The site on this target, a DUF2325 domain-containing protein from Lachnospiraceae, asks an antibody to satisfy mixed chemistry in a small space. A largely polar helix carrying a lysine lies beside a strand that pairs exposed isoleucine with acidic residues, so hydrophobic cover has to be won without stranding a charge. Every structure here is modelled, and every verdict on binding is a prediction drawn from the modelled interface, with nothing measured.

Target: MSVVIVGGHDRMVSQYKKICKEHKCKVKVFTQMRADFCNQIGKPDAVILFTNTVSHKMVRCAVAEAEKNDAEIIRSHTSSQAALNKILSQICA

Starting antibody Fv: VH: QVQLVESGPGLVQPSQSLSITCTVSGFSLTDYAIHWVRQSPGKGLEWLGVIWADGSKDYNAAFISRLSITKDNSKSQVFFKMNSLQPNDTAVYYCDRGEGRGMQLAYWGQGTLVTVSA VL: DVLMTQSPLSLPVSLGDQASISCRSSQTLQLTKTINLLEWYLQKPGQSPKLLIYKASNRAYGVPDRFSGSGSGTDFTLKISRVEAEDLGVYYCFQNRHDPNTFGGGTKLEIK

Modelled complex:
């Protein structure tokens, strides 16, 4: 299973990657808007949006790319390790 | 074979702390979350909290001020501590192993009865 | 907290009957287009609860096919096509979509 994480804190990126590895998920993490963000999302099985830390622009782009590629979209108000663990336990093997 | 066994004190006096040890076998605590649930005649089943494989935790907000869940991965033990017990905390306490794909409480221990004297 | 309301509270049946148990949640349990985070458990007398159904409609390993789950959003049903004596006990629905996770109050399946 592959996931894209949009949002969260820069300091948490290594922890997000470790948690995804523990759940046997491949991951890309985007905590900030950059010029090629929309093109870099690719075709994941799911997009996880940490809505507490993202701009409207990132949300619109991530949702549009997820819909285009028929990826599942999961929104979370919080971006903690526990929040990611819960989401992955709900969607990953 | 997956097994979870709760070990608790049986009887606790009011205002005292409760400590329960969940000993697991057949799997590693570095790979699975452990949930805590209690069951009482008056309130039924209540989810209390979880410790994730990485050691991060979520607590039911109703218990967060008095509940602590920790673990020792090398001993295959999860520790449940709850402070300031009152008679309405009398219940059977369970530890449970979660599974992925929304199977949160796939394996249950036999439970341990904790009675808080009136 | 998400309130999980089960009906009926008690369901008397004869062996061989079909049984139907309802669970309604105060908030949607839908996580994705296809995932509803609703589980069903059976607690037989003197035993710990056991998982029957996860994600609303998936039978856990070893659960007989006479058990079926259905529903989405806020309204869910467990059906037992032909009740056997081993099916008697209390059925609980459980949600893991919202914090904290919550259980329904239970439905007792018992002989008439």
């Amino acid at each position: 299973m592959s996931v894209v994480i949009v949002g969260g804190h820069d300091r948490m990126v290594s922890q997000y990657k470790k948690i995804c590895k523990e759940h046997k998920c491949k991951v890309k993490v985007f905590t900030q808007m950059r010029a090629d963000f929309c093109n870099q999302i690719g075709k994941p099985d799911a997009v996880i949006l940490f809505t507490n830390t993202v701009s409207h622009k990132m949300v619109r782009c991530a949702v549009a790319e997820a819909e285009k590629n028929d990826a599942e979209i999961i929104r979370s108000h919080t971006s903690s390790q526990a929040a990611l663990n819960k989401i992955l336990s709900q969607i990953c093997a | 074979q997956v097994q979870l066994v709760e070990s608790g004190p049986g009887l606790v006096q009011p205002s005292q702390s409760l400590s329960i040890t969940c000993t697991v076998s057949g799997f590693s605590l570095t790979d699975y979350a452990i949930h805590w649930v209690r069951q009482s005649p008056g309130k039924g089943l209540e989810w209390l909290g979880v410790i994730w494989a990485d050691g991060s935790k979520d607590y039911n907000a109703a218990f967060i001020s008095r509940l602590s869940i920790t673990k020792d991965n090398s001993k295959s033990q999860v520790f449940f501590k709850m402070n300031s017990l009152q008679p309405n905390d009398t219940a059977v306490y369970y530890c449970d192993r979660g599974e992925g794909r929304g199977m949160q409480l796939a394996y249950w221990g036999q439970g341990t009865l904790v009675t808080v004297s009136a | 907290d998400v309130l999980m309301t089960q009906s009926p509270l008690s369901l008397p049946v004869s062996l061989g009957d079909q049984a139907s148990i309802s669970c309604r949640s105060s908030q949607t349990l839908q996580l994705t287009k296809t995932i509803n985070l609703l589980e069903w458990y059976l607690q037989k007398p003197g035993q710990s609860p056991k998982l029957l159904i996860y994600k609303a409609s998936n039978r856990a390993y070893g659960v007989p096919d006479r058990f079926s789950g259905s529903g989405s959003g806020t309204d869910f049903t467990l059906k037992i096509s032909r009740v056997e004596a081993e099916d008697l006990g209390v059925y609980y629905c459980f949600q893991n979509r919202h914090d904290p996770n919550t259980f329904g109050g239970g439905t007792k399946l018992e002989i008439k």

Numbering is sequential along each chain. Antibody residues are marked heavy or light, and unmarked residues belong to the target. At the outset, heavy Trp52 lies along the helix from Ala82 to Ser89, and heavy Asp54 hydrogen-bonds to Gln81 and Asn85 while sitting near the like charge of Glu22. Light CDR-L1 covers Ile74 and Ile91, and light Asp99 pairs with Lys86.

## Step 1

Under heavy D54Y and S56P with light I35T, predicted affinity falls sharply. Heavy Tyr54 and Pro56 both settle against Glu22, giving up the hydrogen bonds that CDR-H2 made to the helix. Light Thr35, smaller and more polar than isoleucine, loses Ile91. Removing the charge conflict apparently cannot pay for these losses, and the start remains the working design.

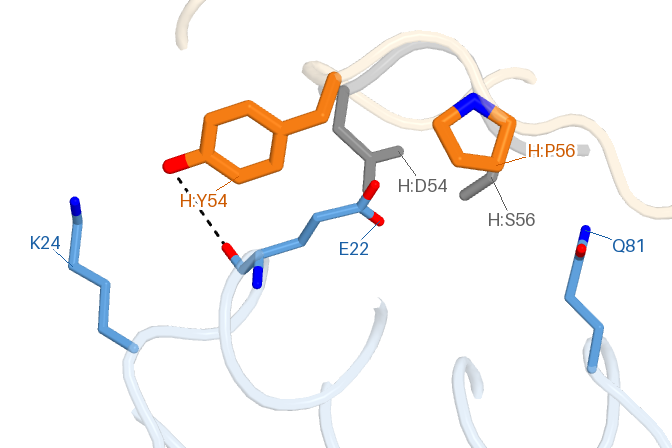
Heavy D54Y and S56P near Glu22 and Gln81, with the old binder overlaid on the new pose; old side chains are gray, new ones orange and target residues blue. Dashes in these pictures mark polar contacts in a single prediction; the description keeps to bonds found in a majority of the models.

## Step 2

The combination of heavy W52Y, D54L and G98S is likely detrimental to binding. Heavy Tyr52 keeps only Asn85 from the stretch that tryptophan covered. Heavy Leu54 meets Lys18, Ile19 and Glu22, but its side chain cannot hydrogen-bond to Gln81 or Asn85. Heavy position 98 stays off the interface.

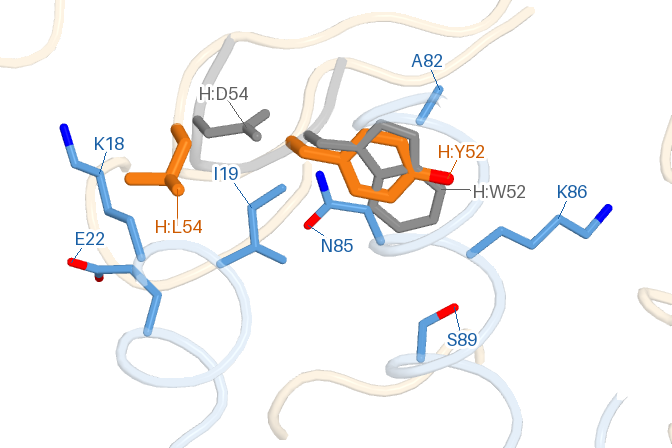
Heavy D54L and W52Y, with Lys18, Ile19, Glu22 and Asn85.

## Step 3

Against the working design, heavy M103F with light K33R and L37V likely wins on binding. The pose shifts, and heavy Phe103 rests against Ala82 and Lys86, where methionine had no lasting contact. Light Lys33 only grazed Glu72, whereas arginine forms salt bridges with both Asp70 and Glu72 and hydrogen-bonds to the Asp70 backbone. Its broad guanidinium group plausibly suits this acidic pair. Light Val37 keeps the contact with Gln90. The credit cannot be divided, and all three changes carry forward.

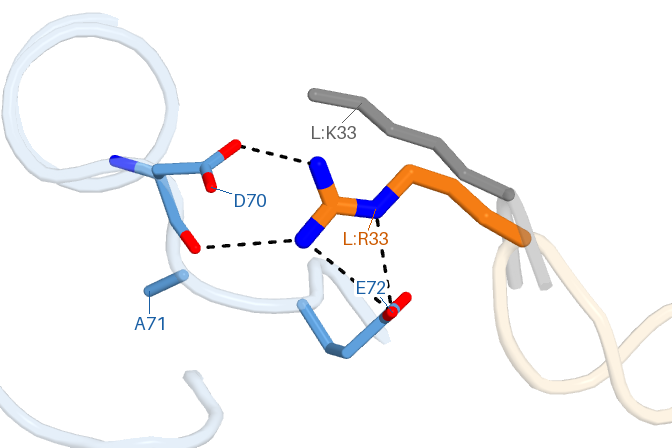
Light K33R beside Asp70, Ala71 and Glu72.

## Step 4

According to the prediction, the light I35E, D99E and N101D variant binds far worse than the working design. No reliable pose emerges, so we know only what was there before: light Ile35 touched Gln90, while light Asp99 and Asn101 both engaged Lys86. Crowding additional negative charge into these loops may be the trouble.

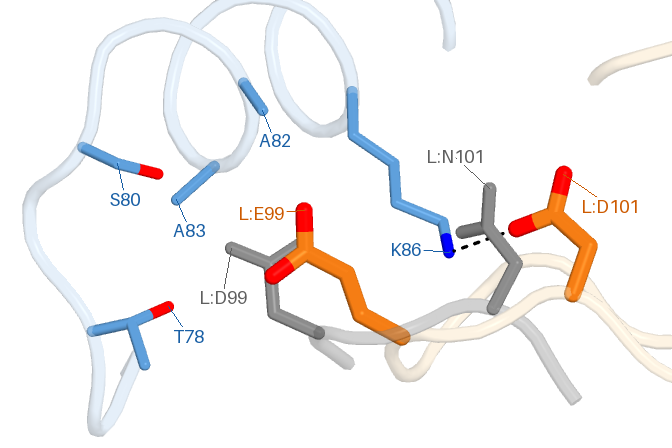
Light D99E and N101D, with Thr78, Ala82 and Lys86.

## Step 5

With heavy D58R and G102A plus light I35N, computed affinity goes down. Heavy Asp58 hydrogen-bonded to Gln81 and the Ala82 backbone; arginine merely brushes the helix and brings positive charge toward Lys86. In the shifted pose, heavy Phe103 also leaves that lysine. Light Asn35 gains a hydrogen bond to the Gln90 backbone, and heavy Ala102 remains marginal.

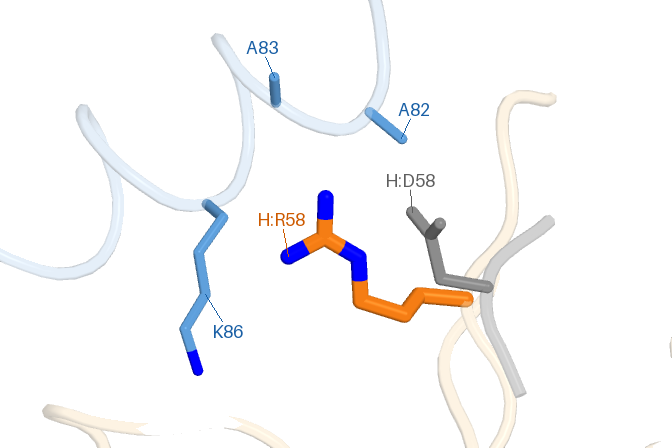
Heavy D58R near Ala82, Ala83 and Lys86, with the old binder overlaid on the new pose.

## Step 6

Heavy W52F and F103L with light V37L are likely to weaken binding relative to the working design. Heavy Leu103 keeps Lys86 but no longer reaches Ala82, which heavy Phe52 now touches. Light position 37 meets Gln90 either way. Heavy Ser56 and Asp58 also lose contacts with Gln81, so the smaller side chain at heavy 103 is only one suspect.

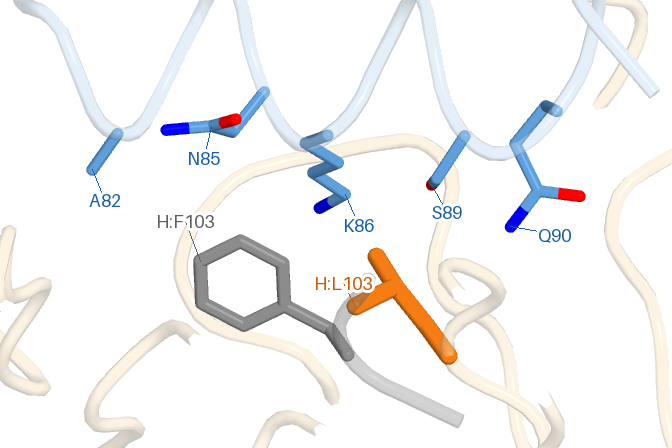
Heavy F103L, with Ala82, Asn85 and Lys86.

## Step 7

Against the working design, heavy D58Y and F103Y with light R33K and N101R likely lose by a wide margin. The pose moves, and neither tyrosine finds a stable partner. Light Lys33 gives up the salt bridges to Asp70 and Glu72. Light Arg101 loses the hydrogen bond that asparagine made to Lys86, as one might expect of a cation facing another.

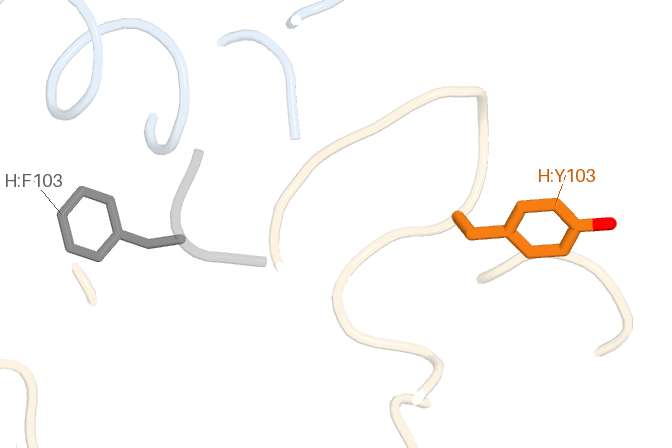
Heavy F103Y, with the old binder overlaid on the new pose and no target residue near enough to draw.

## Step 8

The light T32H, V37L and K55Y variant is predicted to bind much more weakly than the working design. It yields no dependable pose. Light Thr32 had fitted against Glu72 and Ile74, and light Lys55 had hydrogen-bonded to the Gln90 backbone. Rings may be too bulky at these positions, though that remains an inference.

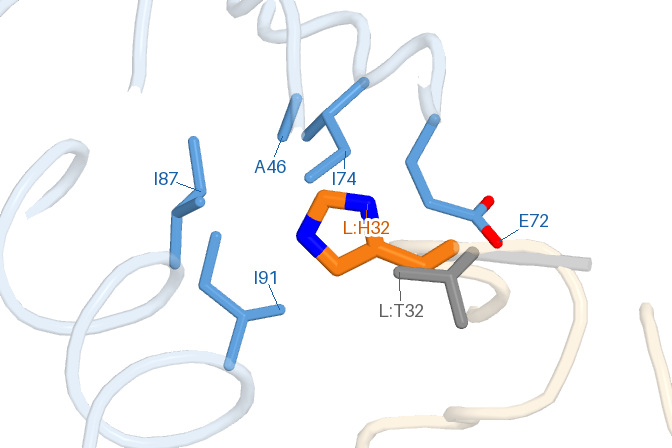
Light T32H overlaid on the earlier pose, with Glu72, Ile74 and Ile91.

## Step 9

Under heavy A33L and W52L with light N96T and D99E, predicted affinity rises. Heavy Leu52 nestles against Gln81 and Ala82, where tryptophan had been touching Asn85, and heavy Leu33 just reaches that asparagine. Light Thr96 hydrogen-bonds to Lys86 through its own backbone. Heavy Arg101 gains a backbone hydrogen bond to Asn85, and light Ile35 regains Ile91, suggesting a better overall fit. Light Glu99 keeps Thr78 but loses the Lys86 salt bridge, so not every change need be helping. All four enter the working design.

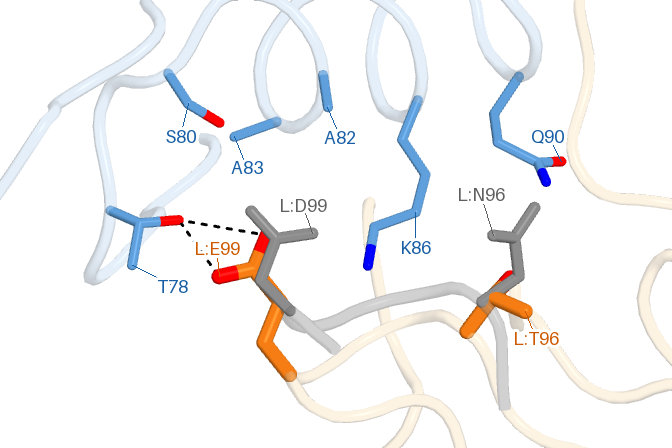
Light D99E and N96T, with Thr78, Lys86 and Gln90.

## Step 10

The set of heavy L52I and D54W with light R33D is likely very damaging to binding. Light Asp33 keeps its backbone hydrogen bond to Glu72, but now presents a negative charge where arginine bridged both acids. That reversal is the most plausible cause. Heavy Ile52 also loses Gln81, while heavy Trp54 gains contacts with Ile19, Glu22 and Gln81.

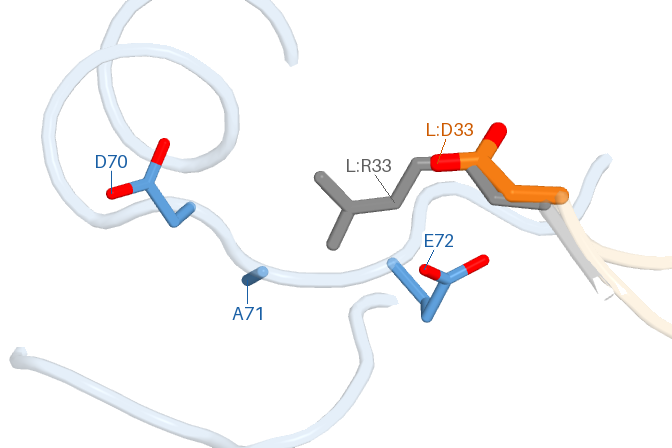
Light R33D beside Asp70, Ala71 and Glu72.

## Step 11

Against the working design, heavy L33F, R101G and F103S with light N101Y likely lose heavily. The model cannot place this variant with confidence. Heavy Arg101 had formed a salt bridge with Glu22 and leaned on His23, neither of which glycine can reproduce. Heavy Phe103 and light Asn101, both partners of Lys86, are replaced too, so several supports go at once.

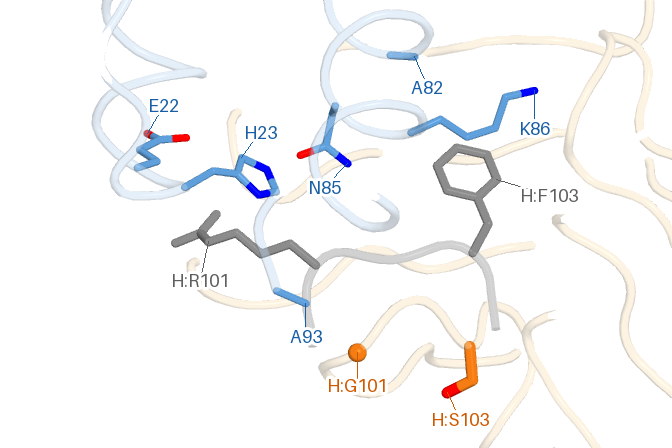
Heavy R101G and F103S overlaid on the earlier pose, with Glu22, His23 and Lys86.

## Step 12

According to the prediction, heavy D54T with light L31M and T32V binds far worse than the working design. Locally the changes look attractive: heavy Thr54 hydrogen-bonds to Gln81, light Met31 extends to Ile87 and Ile91, and light Val32 trades Ile74 for Ile91. However, light Arg33 lets go of Asp70 and pairs with Asp45. Repacking CDR-L1 may displace that neighbour, although the contacts do not fully explain so large a drop.

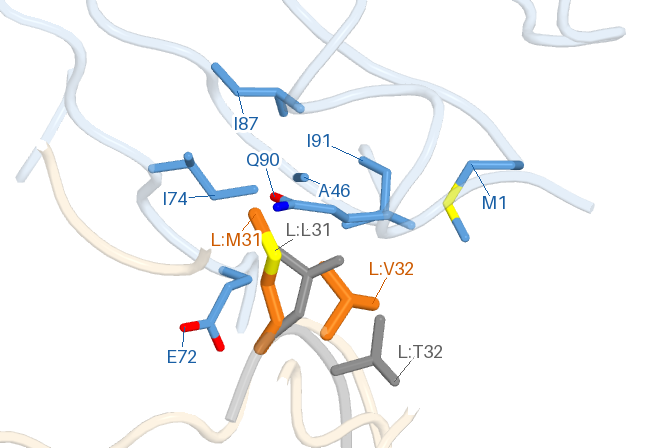
Light L31M and T32V among Glu72, Ile74, Ile87 and Ile91, with the old binder overlaid on the new pose.

## Step 13

With heavy G102N and F103L plus light E99K, expected affinity drops steeply. There is no trustworthy pose to inspect. Light Lys99 would put positive charge near Lys86 in place of the acid that bonded to Thr78, while the heavy changes remove the ring from that lysine and add bulk beside Ser89.

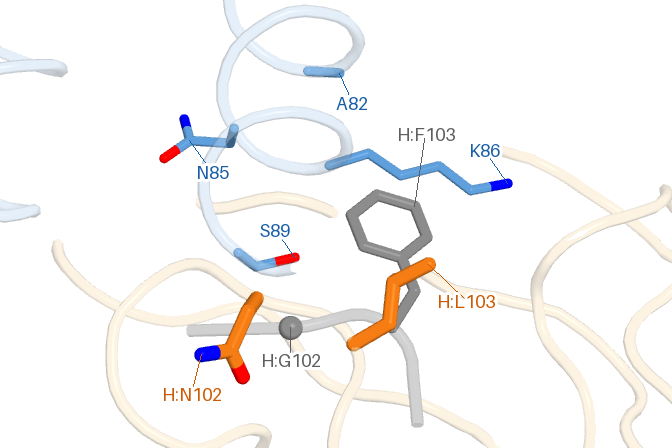
Heavy F103L and G102N, with Ala82, Lys86 and Ser89.

## Step 14

Heavy R101S and G102T with light E99L are likely to harm binding severely. Heavy Ser101 loses the Glu22 salt bridge and the backbone hydrogen bond to Asn85. Light Leu99 still touches Thr78 but cannot hydrogen-bond through its side chain. Heavy Thr102 gains contact with Ser89, seemingly a poor exchange for those polar interactions.

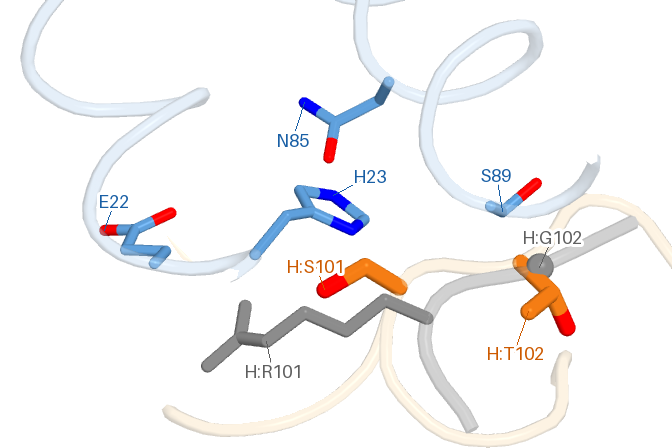
Heavy R101S and G102T, with Glu22, His23, Asn85 and Ser89.

## Step 15

Against the working design, heavy F103H with light L31Q, R33V and K55R likely loses a great deal of binding. No convincing pose is found. Light Gln31 would bring a polar group to Ile74, where leucine sat, and light Val33 has no charge to offer Asp70 or Glu72. Partners of Lys86 and Gln90 change as well, leaving the cause unresolved.

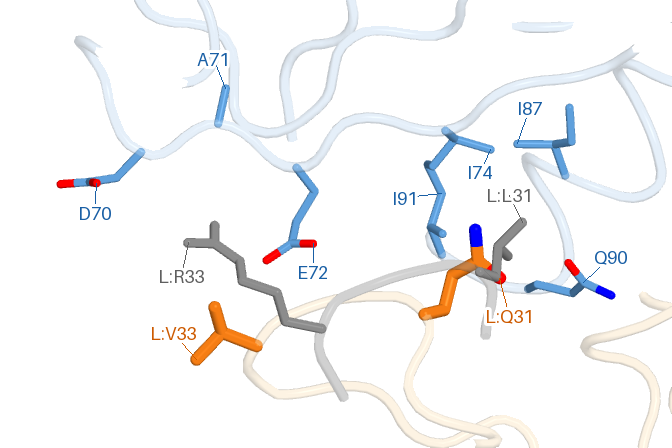
Light L31Q and R33V, with Asp70, Glu72, Ile74 and Gln90.

## Step 16

The heavy Y32H and D54N, light E99D variant is predicted to bind better than the working design. Light Asp99 restores the Lys86 salt bridge while holding Thr78, so the shorter acid seems to place its carboxylate better. Heavy Asn54 hydrogen-bonds to Gln81, which aspartate had come to touch only faintly, and carries no charge to oppose Glu22. Heavy position 32 makes no lasting contact with either side chain. All three changes are kept.

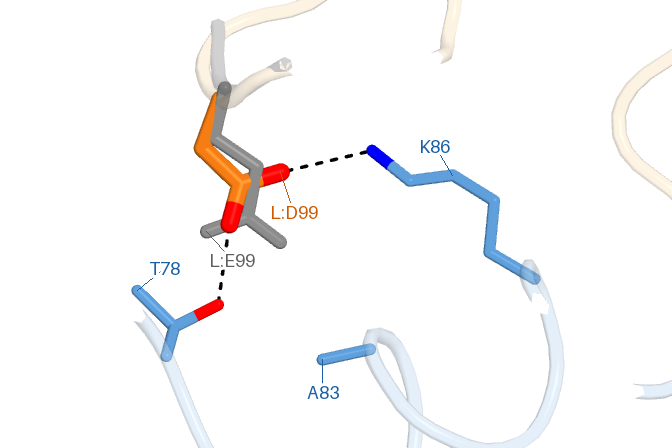
Light E99D, with Thr78, Ala83 and Lys86.

## Step 17

Under heavy N54L and D58L with light R33K, modelled affinity declines sharply. Light Lys33 stays against Glu72 but loses both salt bridges, again suggesting that positive charge alone is insufficient here. Heavy Leu54 abandons the Gln81 hydrogen bond for contact with Lys18 and Glu22, and heavy Leu58 simply keeps Ala82.

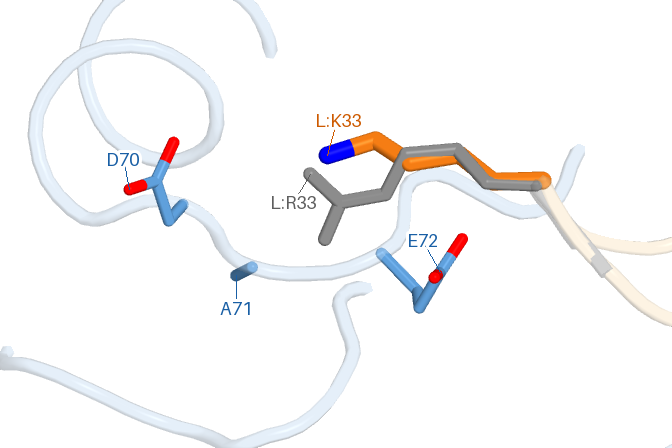
Light R33K beside Asp70, Ala71 and Glu72.

## Step 18

The combination of heavy L52W and N54S with light T96S is likely unfavorable for binding. Heavy Trp52 returns to Asn85, leaving Gln81 and Ala82, and heavy Ser54 makes no steady contact. Light Ser96 bonds to Gln90 instead of Lys86. Heavy Arg101 loses its bonds to Glu22 and Asn85, perhaps because the large indole disturbs the fit.

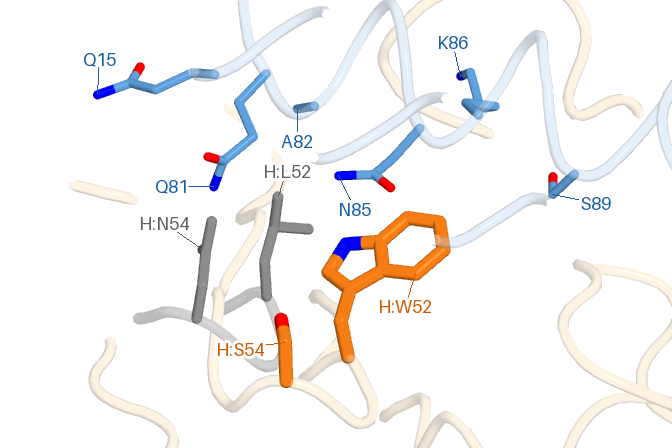
Heavy L52W and N54S, with Gln81, Ala82 and Asn85.

## What the target wants

The best design comes from step 16. It carries heavy Y32H, A33L, W52L, D54N and M103F with light K33R, L37V and N96T, and is predicted to bind far better than the start, through a confidently modelled interface.

Final design: VH: QVQLVESGPGLVQPSQSLSITCTVSGFSLTDHLIHWVRQSPGKGLEWLGVILANGSKDYNAAFISRLSITKDNSKSQVFFKMNSLQPNDTAVYYCDRGEGRGFQLAYWGQGTLVTVSA VL: DVLMTQSPLSLPVSLGDQASISCRSSQTLQLTRTINVLEWYLQKPGQSPKLLIYKASNRAYGVPDRFSGSGSGTDFTLKISRVEAEDLGVYYCFQTRHDPNTFGGGTKLEIK

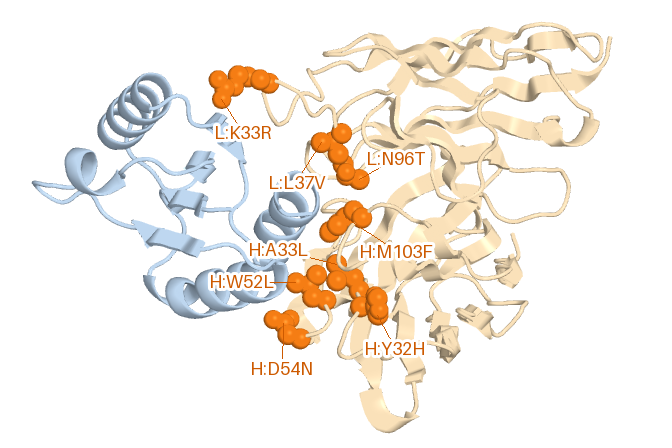
The final complex, with the target pale blue, the binder pale orange and side chains that differ from the start as orange spheres.

Since the changes came in groups, preferences at single positions are inferences. The predictions favor arginine at both acidic patches: light 33 for Asp70 and Glu72, and heavy 101 for Glu22. Around Lys86 they favor phenylalanine at heavy 103, a short acid at light 99, asparagine at light 101 and a backbone hydrogen bond from light Thr96.

Gln81 and Ala82 appear best served by modest side chains, with leucine at heavy 52, a neutral amide at heavy 54, and heavy Ser56 and Asp58 retained. Light Leu31, Thr32 and Ile35 cover Ile74 and Ile91, while light Val37 and Lys55 hold Gln90.

The predictions argue against replacing either arginine, even with lysine at light 33, and against adding positive charge near Lys86. They also discourage bulky or hydrophobic residues at heavy 54 and 58, and extra hydrophobic contact gained at the cost of established salt bridges and hydrogen bonds.